The site to be covered on this DUF86 domain-containing protein from Actinomycetes is a mostly helical surface where hydrophobic side chains sit among charged and amide groups. A binder has to bury the greasy parts without leaving their polar neighbours short of partners. Every structure and binding effect described here comes from computation, not measurement.

The target sequence: MNDPGDRIPAILADIARFAVTARRVAERGRDRFVDPDDDDQRRIARSLLMDLSAAADRLPERFRTAHPEVDWRGIRAVRNFIAHDYDGTDEEILWQAITVQFPAIVAAITAAER

The starting binder, a 123-residue nanobody: EVQLVESGGGLVQPGGSLRLSCAASGFTTSDYTIGWFRQAPGQEREFVALILPFLGFTDYSDSARGRFTISRDNAKNTVYLQMNSLKPEDTGVYFCAAIKEYYTKKSEDYDYWGQGTQVTVSS

Here is the predicted structure of the unmutated complex.
Amino acid sequence: MNDPGDRIPAILADIARFAVTARRVAERGRDRFVDPDDDDQRRIARSLLMDLSAAADRLPERFRTAHPEVDWRGIRAVRNFIAHDYDGTDEEILWQAITVQFPAIVAAITAAER
Amino acid sequence: EVQLVESGGGLVQPGGSLRLSCAASGFTTSDYTIGWFRQAPGQEREFVALILPFLGFTDYSDSARGRFTISRDNAKNTVYLQMNSLKPEDTGVYFCAAIKEYYTKKSEDYDYWGQGTQVTVSS
């Protein structure tokens, strides 16, 4: 029988793996990220944000309640935000998400484990 | 009743700074995207900056990026626009606007508007 509490380390390991990929997207630089002729990095960013939101939903409610410093509402809202295709301006939000919000969220969640 | 009231405008020399305030009543700014727009005479309203209701997301026009900072004070239900390194081109009436949980730089998408505050940058 799988207790949701027994899955927390695996979910956190998934989130940590997503953060490695996010760091690589950031290291490839903003110029490549916003290139109008190559949206590969923006596609990776959207996938990472969806995966992060889904992984956070898999955490048991007791874990989320124990860590109110994490903006759980905001993490869930990112999914809805990404589903809207905003003309010409979503690459700046995606870049900010990958370079600022993503690493901050991961740091907050993994610090809570300690 | 929903209201947005801008303040902090004035006359300033090029290179100077101003902090605009957008005080909200009738709703909590933490549930809304708050945008700043500006309008020079004879021009359409131009996007300046916005702040989303979650995760600290902000966005700026190209002309504002690096010089302006948008922030939110939830305790005062107020959004600020700190404007540094002001240029004559920044002159205009500055409006704050609100829309619930939606990312947009288009002024026509915003539901609630303040009356505006005049910013004049003059040598």

Numbering is sequential along each chain, not by an antibody scheme. At the outset, CDR2 supplies most of the contacts, through binder Leu52, Phe54, Leu55, Phe57, Thr58 and Asp59. Asp31 in CDR1 and Glu101 in CDR3 form salt bridges with target Arg73, and Tyr103 in CDR3 rests on target Ile93. Each variant is built on the best design so far, the baseline, and compared with it.

## Variant 1: L55I and Y103F

Binder Leu55 lies against target Asp71, Gly74, Ile75 and Ile105, with backbone hydrogen bonds to Asp71 and Gln101, while binder Tyr103 touches target Ile93. Introduce L55I and Y103F and what you get is a large decline in predicted binding. No reliable pose emerges. Branching next to the backbone may fit poorly at position 55, though the lost tyrosine hydroxyl could also matter.

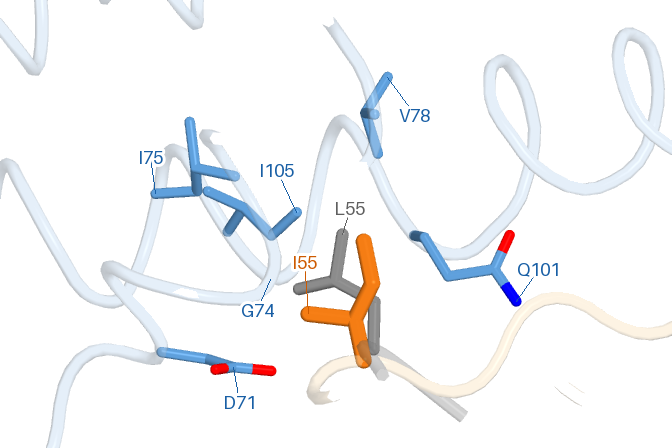
L55I near target Asp71, Gly74, Ile75 and Ile105, with the old side chain gray, the new one orange and target residues blue. Only one of the repeated predictions is pictured each time, with dashes for its possible hydrogen bonds; some don't hold up in repeat predictions, and the text doesn't count them.

## Variant 2: G56K and Y103T

G56K adds a long cationic side chain where the binder only grazes target Gln96 and Gln101, and Y103T takes a ring off target Ile93. What this variant does to modelled binding is reduce it. The complex is too uncertain to read, but threonine may be too short to cover the isoleucine.

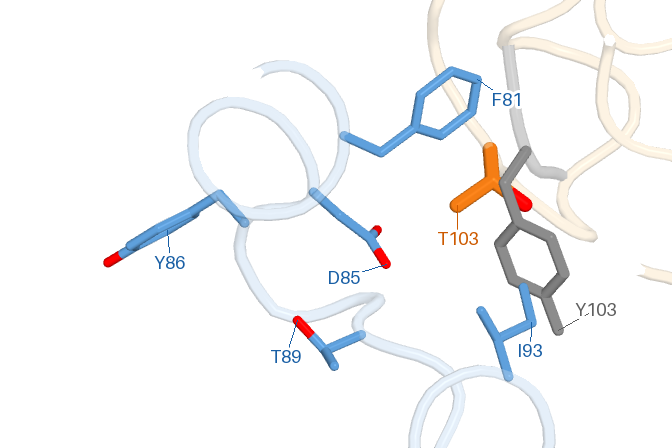
Y103T beside target Phe81, Tyr86 and Ile93.

## Variant 3: S30D and F54S

S30D changes a serine that brushes target Arg73, and F54S removes a ring lying on target Gly74, Ala77 and Phe81. Predicted affinity: much worse. The binder cannot be placed with confidence. Lost hydrophobic cover is the likelier cause, since serine cannot span that helical face.

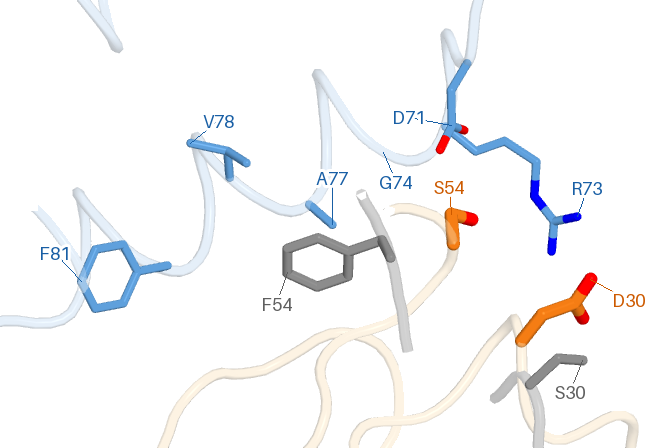
F54S and S30D with target Arg73, Gly74, Ala77 and Phe81.

## Variant 4: D31E and L55G

Binder Asp31 pairs with target Arg73, and binder Leu55 nestles against target Gly74, Ile75 and Ile105. Make D31E and L55G and computed binding falls steeply. There is no dependable model of the contacts. Glutamate keeps the charge whereas glycine deletes a whole side chain, so suspicion falls mainly on L55G.

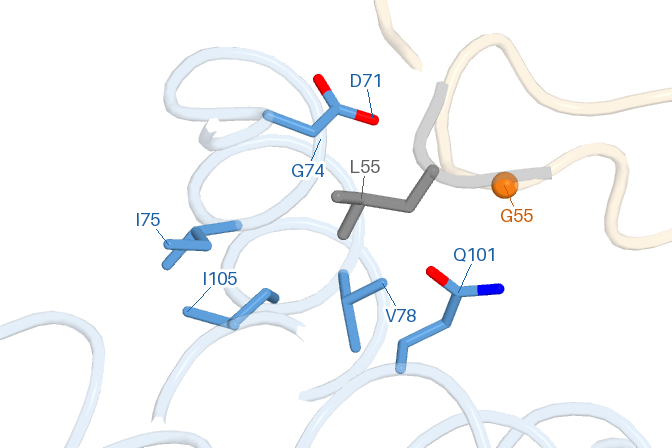
L55G among target Asp71, Gly74, Ile75 and Ile105.

## Variant 5: L52W and Y103L

L52W enlarges a side chain touching target Phe81, and Y103L makes the contact with target Ile93 aliphatic. What the pair does to predicted binding is improve it, and this becomes the baseline.

Binder Trp52 lies on target Ala77 and Val78, while binder Leu103 reaches both Phe81 and Ile93 of the target. The neighbours adjust: binder Phe54 trades target Phe81 for Arg73, and binder Leu55 trades packing on target Ile75 for Gln101. Binder Tyr102 gains target His84, and binder Phe57 leaves target Ala97. The two loops seem to share the hydrophobic surface more effectively, though neither mutation can be credited alone.

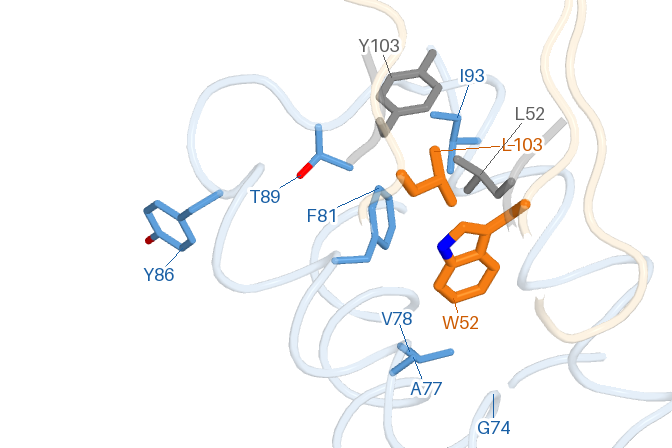
Y103L and L52W with target Ala77, Val78, Phe81 and Ile93.

## Variant 6: F57I and T104S

F57I replaces a ring touching target Ile93, Gln96 and Gln101, and T104S trims a residue with no lasting contact. Expected affinity: lower. Binder Ile57 keeps the other two partners but misses target Gln96. Binder Asp59 gains target Ile93, but binder Leu55 stops packing against target Gln101, and binder Lys105 loses both target Ile93 and a salt bridge to target Asp90. The broad ring may help seat both loops.

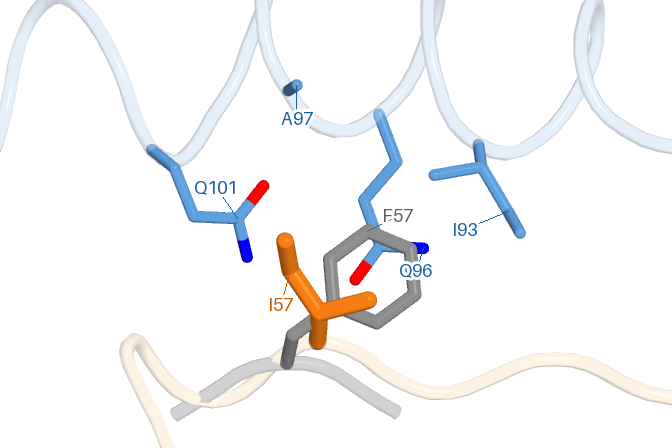
F57I against target Ile93, Gln96, Ala97 and Gln101.

## Variant 7: D31L and F54I

Binder Asp31 and Phe54 both engage target Arg73, and the ring also covers target Gly74 and Ala77. Introduce D31L and F54I and you get far weaker predicted binding, with no trustworthy pose. Leucine cannot form the salt bridge, and isoleucine lacks a flat face to lay on the helix. Either could be responsible.

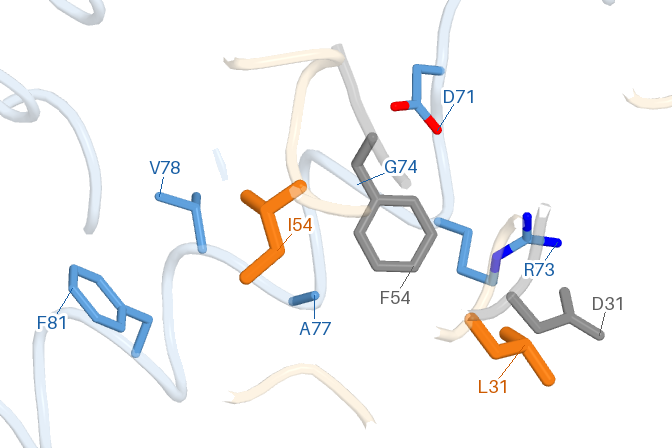
F54I and D31L around target Arg73, Gly74 and Ala77.

## Variant 8: W52L and F54G

W52L removes the indole from target Ala77 and Val78, and F54G removes the ring from target Arg73, Gly74 and Ala77. The effect on modelled binding is a severe reduction, and the docking is unresolved. Leucine at 52 supports a pose in the starting binder, which points toward the glycine or the combined loss of bulk.

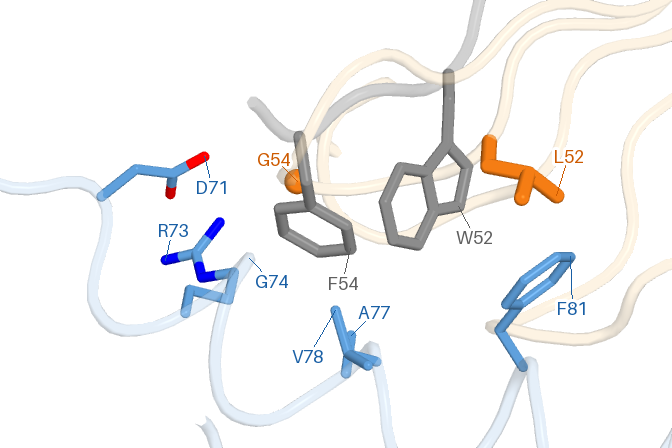
F54G and W52L over target Arg73, Gly74, Ala77 and Val78.

## Variant 9: W52Y and L55F

W52Y shrinks the ring on target Ala77 and Val78, while L55F enlarges the leucine among target Asp71, Gly74, Gln101 and Ile105. Computed affinity: far lower. No convincing complex forms in the model. Phenylalanine may crowd the leucine's niche, and tyrosine may replace the indole poorly.

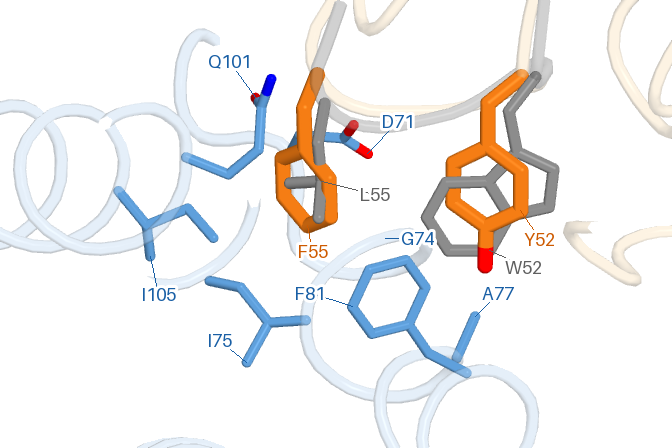
L55F and W52Y near target Gly74, Ala77, Gln101 and Ile105.

## Variant 10: G56R and D59N

Binder Gly56 skims target Gln101, and binder Asp59 sits near another negative charge, target Asp90. Introduce G56R and D59N and what you get is an improvement in predicted binding, so both join the baseline.

Binder Asn59 hydrogen-bonds to target Gln96, whereas binder Arg56 still makes only glancing contact with target Gln101. Swapping a carboxylate for an amide plausibly relieves repulsion while supplying a hydrogen-bond donor. A longer-range electrostatic contribution from the arginine cannot be excluded.

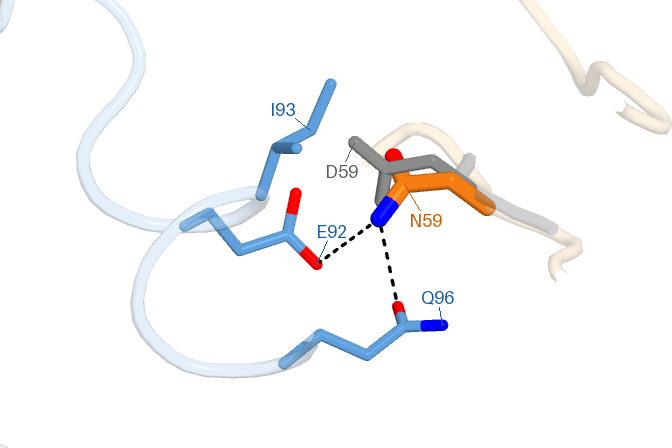
D59N beside target Glu92, Ile93 and Gln96.

## Variant 11: F54N and K105N

F54N puts an amide in place of the ring on target Arg73, Gly74 and Ala77. K105N removes a lysine that pairs with target Asp90 and leans on target Ile93. What this does to expected binding is cut it sharply. The pose is uncertain, but losing a hydrophobic contact and a salt bridge probably loosens both loops.

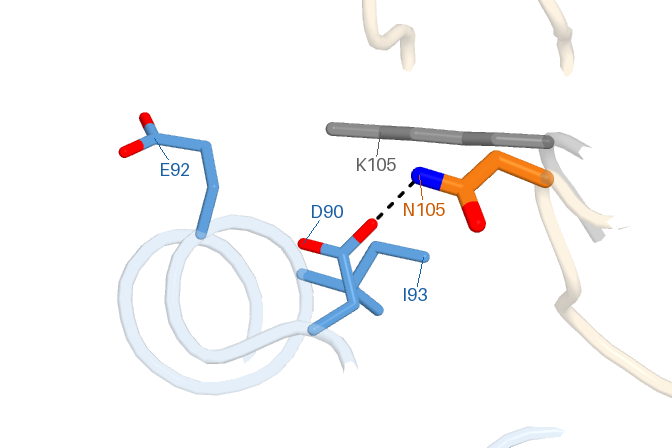
K105N with target Asp90, Glu92 and Ile93.

## Variant 12: F54A and L55I

F54A and L55I alter neighbours that together cover target Asp71, Arg73, Gly74, Ala77, Gln101 and Ile105. Predicted affinity: greatly reduced. Binder Ala54 scarcely reaches target Asp71, and binder Ile55 retains only that aspartate as a partner. Binder Phe57 gains target Ala97, but binder Tyr102 loses its hydrogen bond to target His84. The tip of CDR2 appears to lose most of its grip.

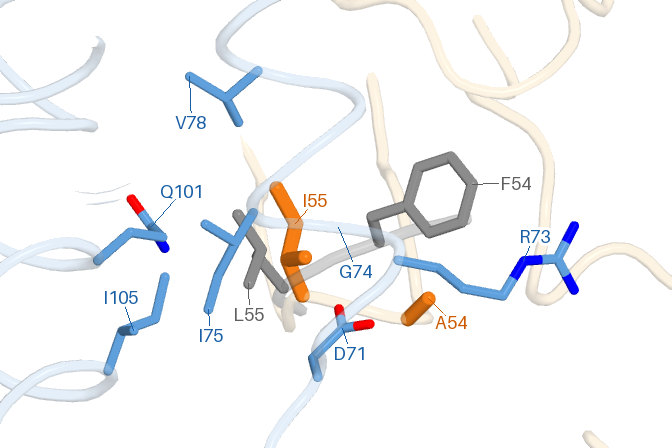
L55I and F54A near target Asp71, Arg73, Gly74 and Gln101.

## Variant 13: F54E and Y102F

Binder Phe54 covers target Arg73, Gly74 and Ala77, and binder Tyr102 both touches and hydrogen-bonds to target His84. Make F54E and Y102F and modelled binding drops a long way, leaving no credible pose. Any attraction of glutamate to the arginine seems insufficient to offset the missing ring at 54 and hydroxyl at 102.

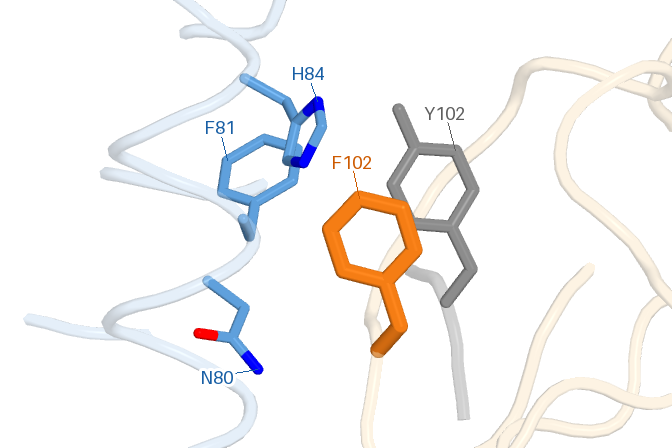
Y102F next to target Asn80, Phe81 and His84.

## Variant 14: W52Y and L103W

W52Y changes the ring on target Ala77, and L103W enlarges the leucine on target Phe81 and Ile93. What the variant does to predicted binding is reduce it greatly.

Binder Tyr52 moves to target Phe81, which binder Phe57 now touches too. Binder Trp103 adds target Asp90 and His84, with a backbone hydrogen bond to the histidine. However, binder Leu55 loses its backbone bond to target Gln101, and binder Lys105 its packing on target Asp90. The new contacts alone do not explain the decline; perhaps the redistributed bulk unseats CDR2.

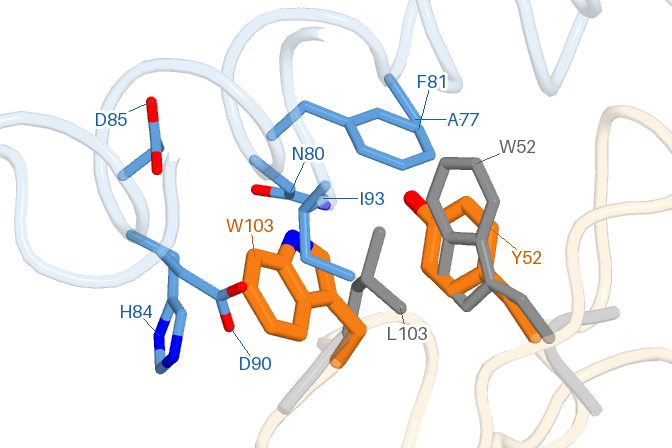
L103W and W52Y with target Ala77, Phe81, His84, Asp90 and Ile93.

## Variant 15: F57R and T58A

F57R replaces the ring on target Ile93, Gln96 and Gln101, and T58A shortens a residue with a backbone hydrogen bond to target Gln96. Expected affinity: much poorer. No pose is reliable. Alanine could in principle keep a backbone bond, so a charge against the target's isoleucine is the more probable culprit.

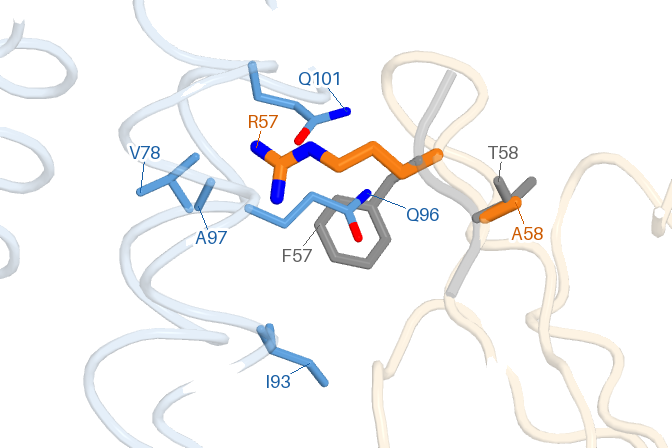
F57R and T58A, laid onto the baseline's pose, with target Ile93, Gln96, Ala97 and Gln101.

## Variant 16: W52L and F54A

Binder Trp52 and Phe54 meet over target Ala77, with the phenyl ring extending to target Arg73 and Gly74. Introduce W52L and F54A and you get a heavy loss of computed binding.

Binder Leu52 still touches target Ala77, but binder Ala54 contacts only target Asp71. Binder Glu101 gains packing on target Arg73 and a salt bridge to target Arg76, and binder Phe57 reaches target Ala97. Meanwhile, binder Leu55 and Asn59 lose their respective hydrogen bonds to target Gln101 and Gln96. The rings may therefore also hold the loop in register.

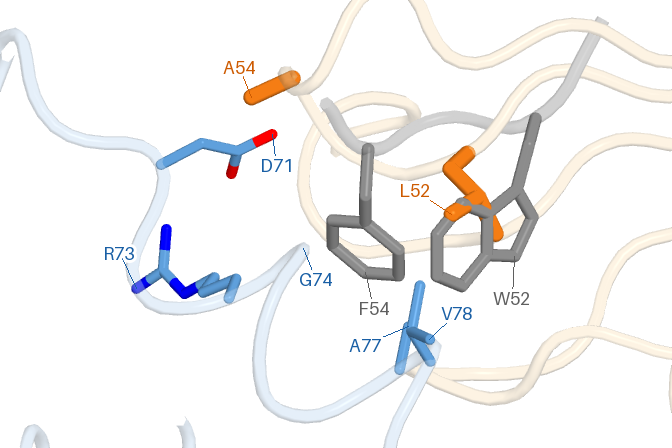
F54A and W52L around target Asp71, Arg73, Gly74 and Ala77.

## Variant 17: L55M and T104L

L55M changes the leucine among target Asp71, Gly74, Gln101 and Ile105, and T104L enlarges a threonine just brushing target His84. Predicted affinity: worse.

Binder Met55 reaches target Ile75, cedes packing on target Asp71 to binder Phe54, and loses the backbone bond to target Gln101. Binder Leu104 settles on target His84, which loses its hydrogen bond with binder Tyr102. The added packing apparently does not repay the lost polar bonds.

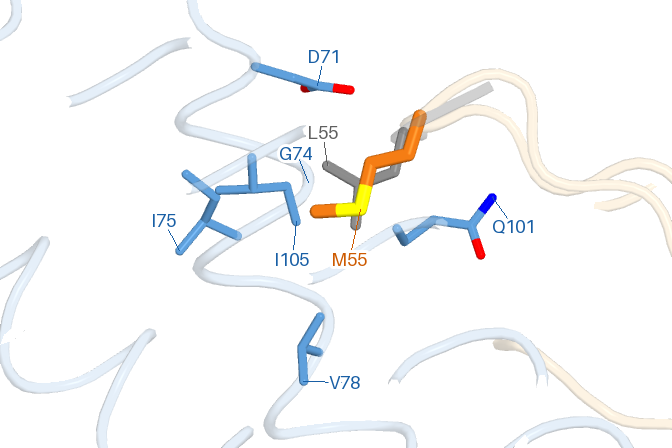
L55M among target Gly74, Ile75, Gln101 and Ile105.

## What this target wants from a binder

The best design overall is variant 10, carrying L52W, G56R, D59N and Y103L. It is predicted to bind far better than the start, with moderate confidence in the modelled interface.

Its sequence: EVQLVESGGGLVQPGGSLRLSCAASGFTTSDYTIGWFRQAPGQEREFVALIWPFLRFTNYSDSARGRFTISRDNAKNTVYLQMNSLKPEDTGVYFCAAIKEYLTKKSEDYDYWGQGTQVTVSS

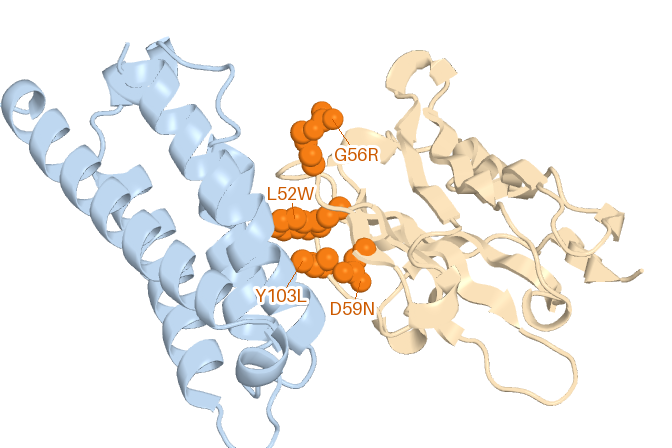
The final complex, with the target pale blue, the binder pale orange and side chains that differ from the start as orange spheres.

The predictions favor a hydrophobic core built on CDR2. Binder Trp52 and Phe54 lay broad rings on the helix where target Gly74 and Ala77 leave room. Binder Leu55 fits beside target Ile105, binder Phe57 covers target Ile93 and the nearby glutamines, and a medium-sized aliphatic residue, binder Leu103, joins target Phe81 and Ile93.

Around that core they favor matched polar groups: acids at binder 31 and 101 for target Arg73, a neutral amide at binder 59 for target Gln96, tyrosine at binder 102 for target His84, and lysine at binder 105 for target Asp90.

They disfavor giving up the binder's rings at 54 or 57, reshaping its Leu55 even conservatively, placing an acid near target Asp90, and adding bulk at the expense of hydrogen bonds. Because every variant carries two mutations, these preferences for individual positions remain inferences.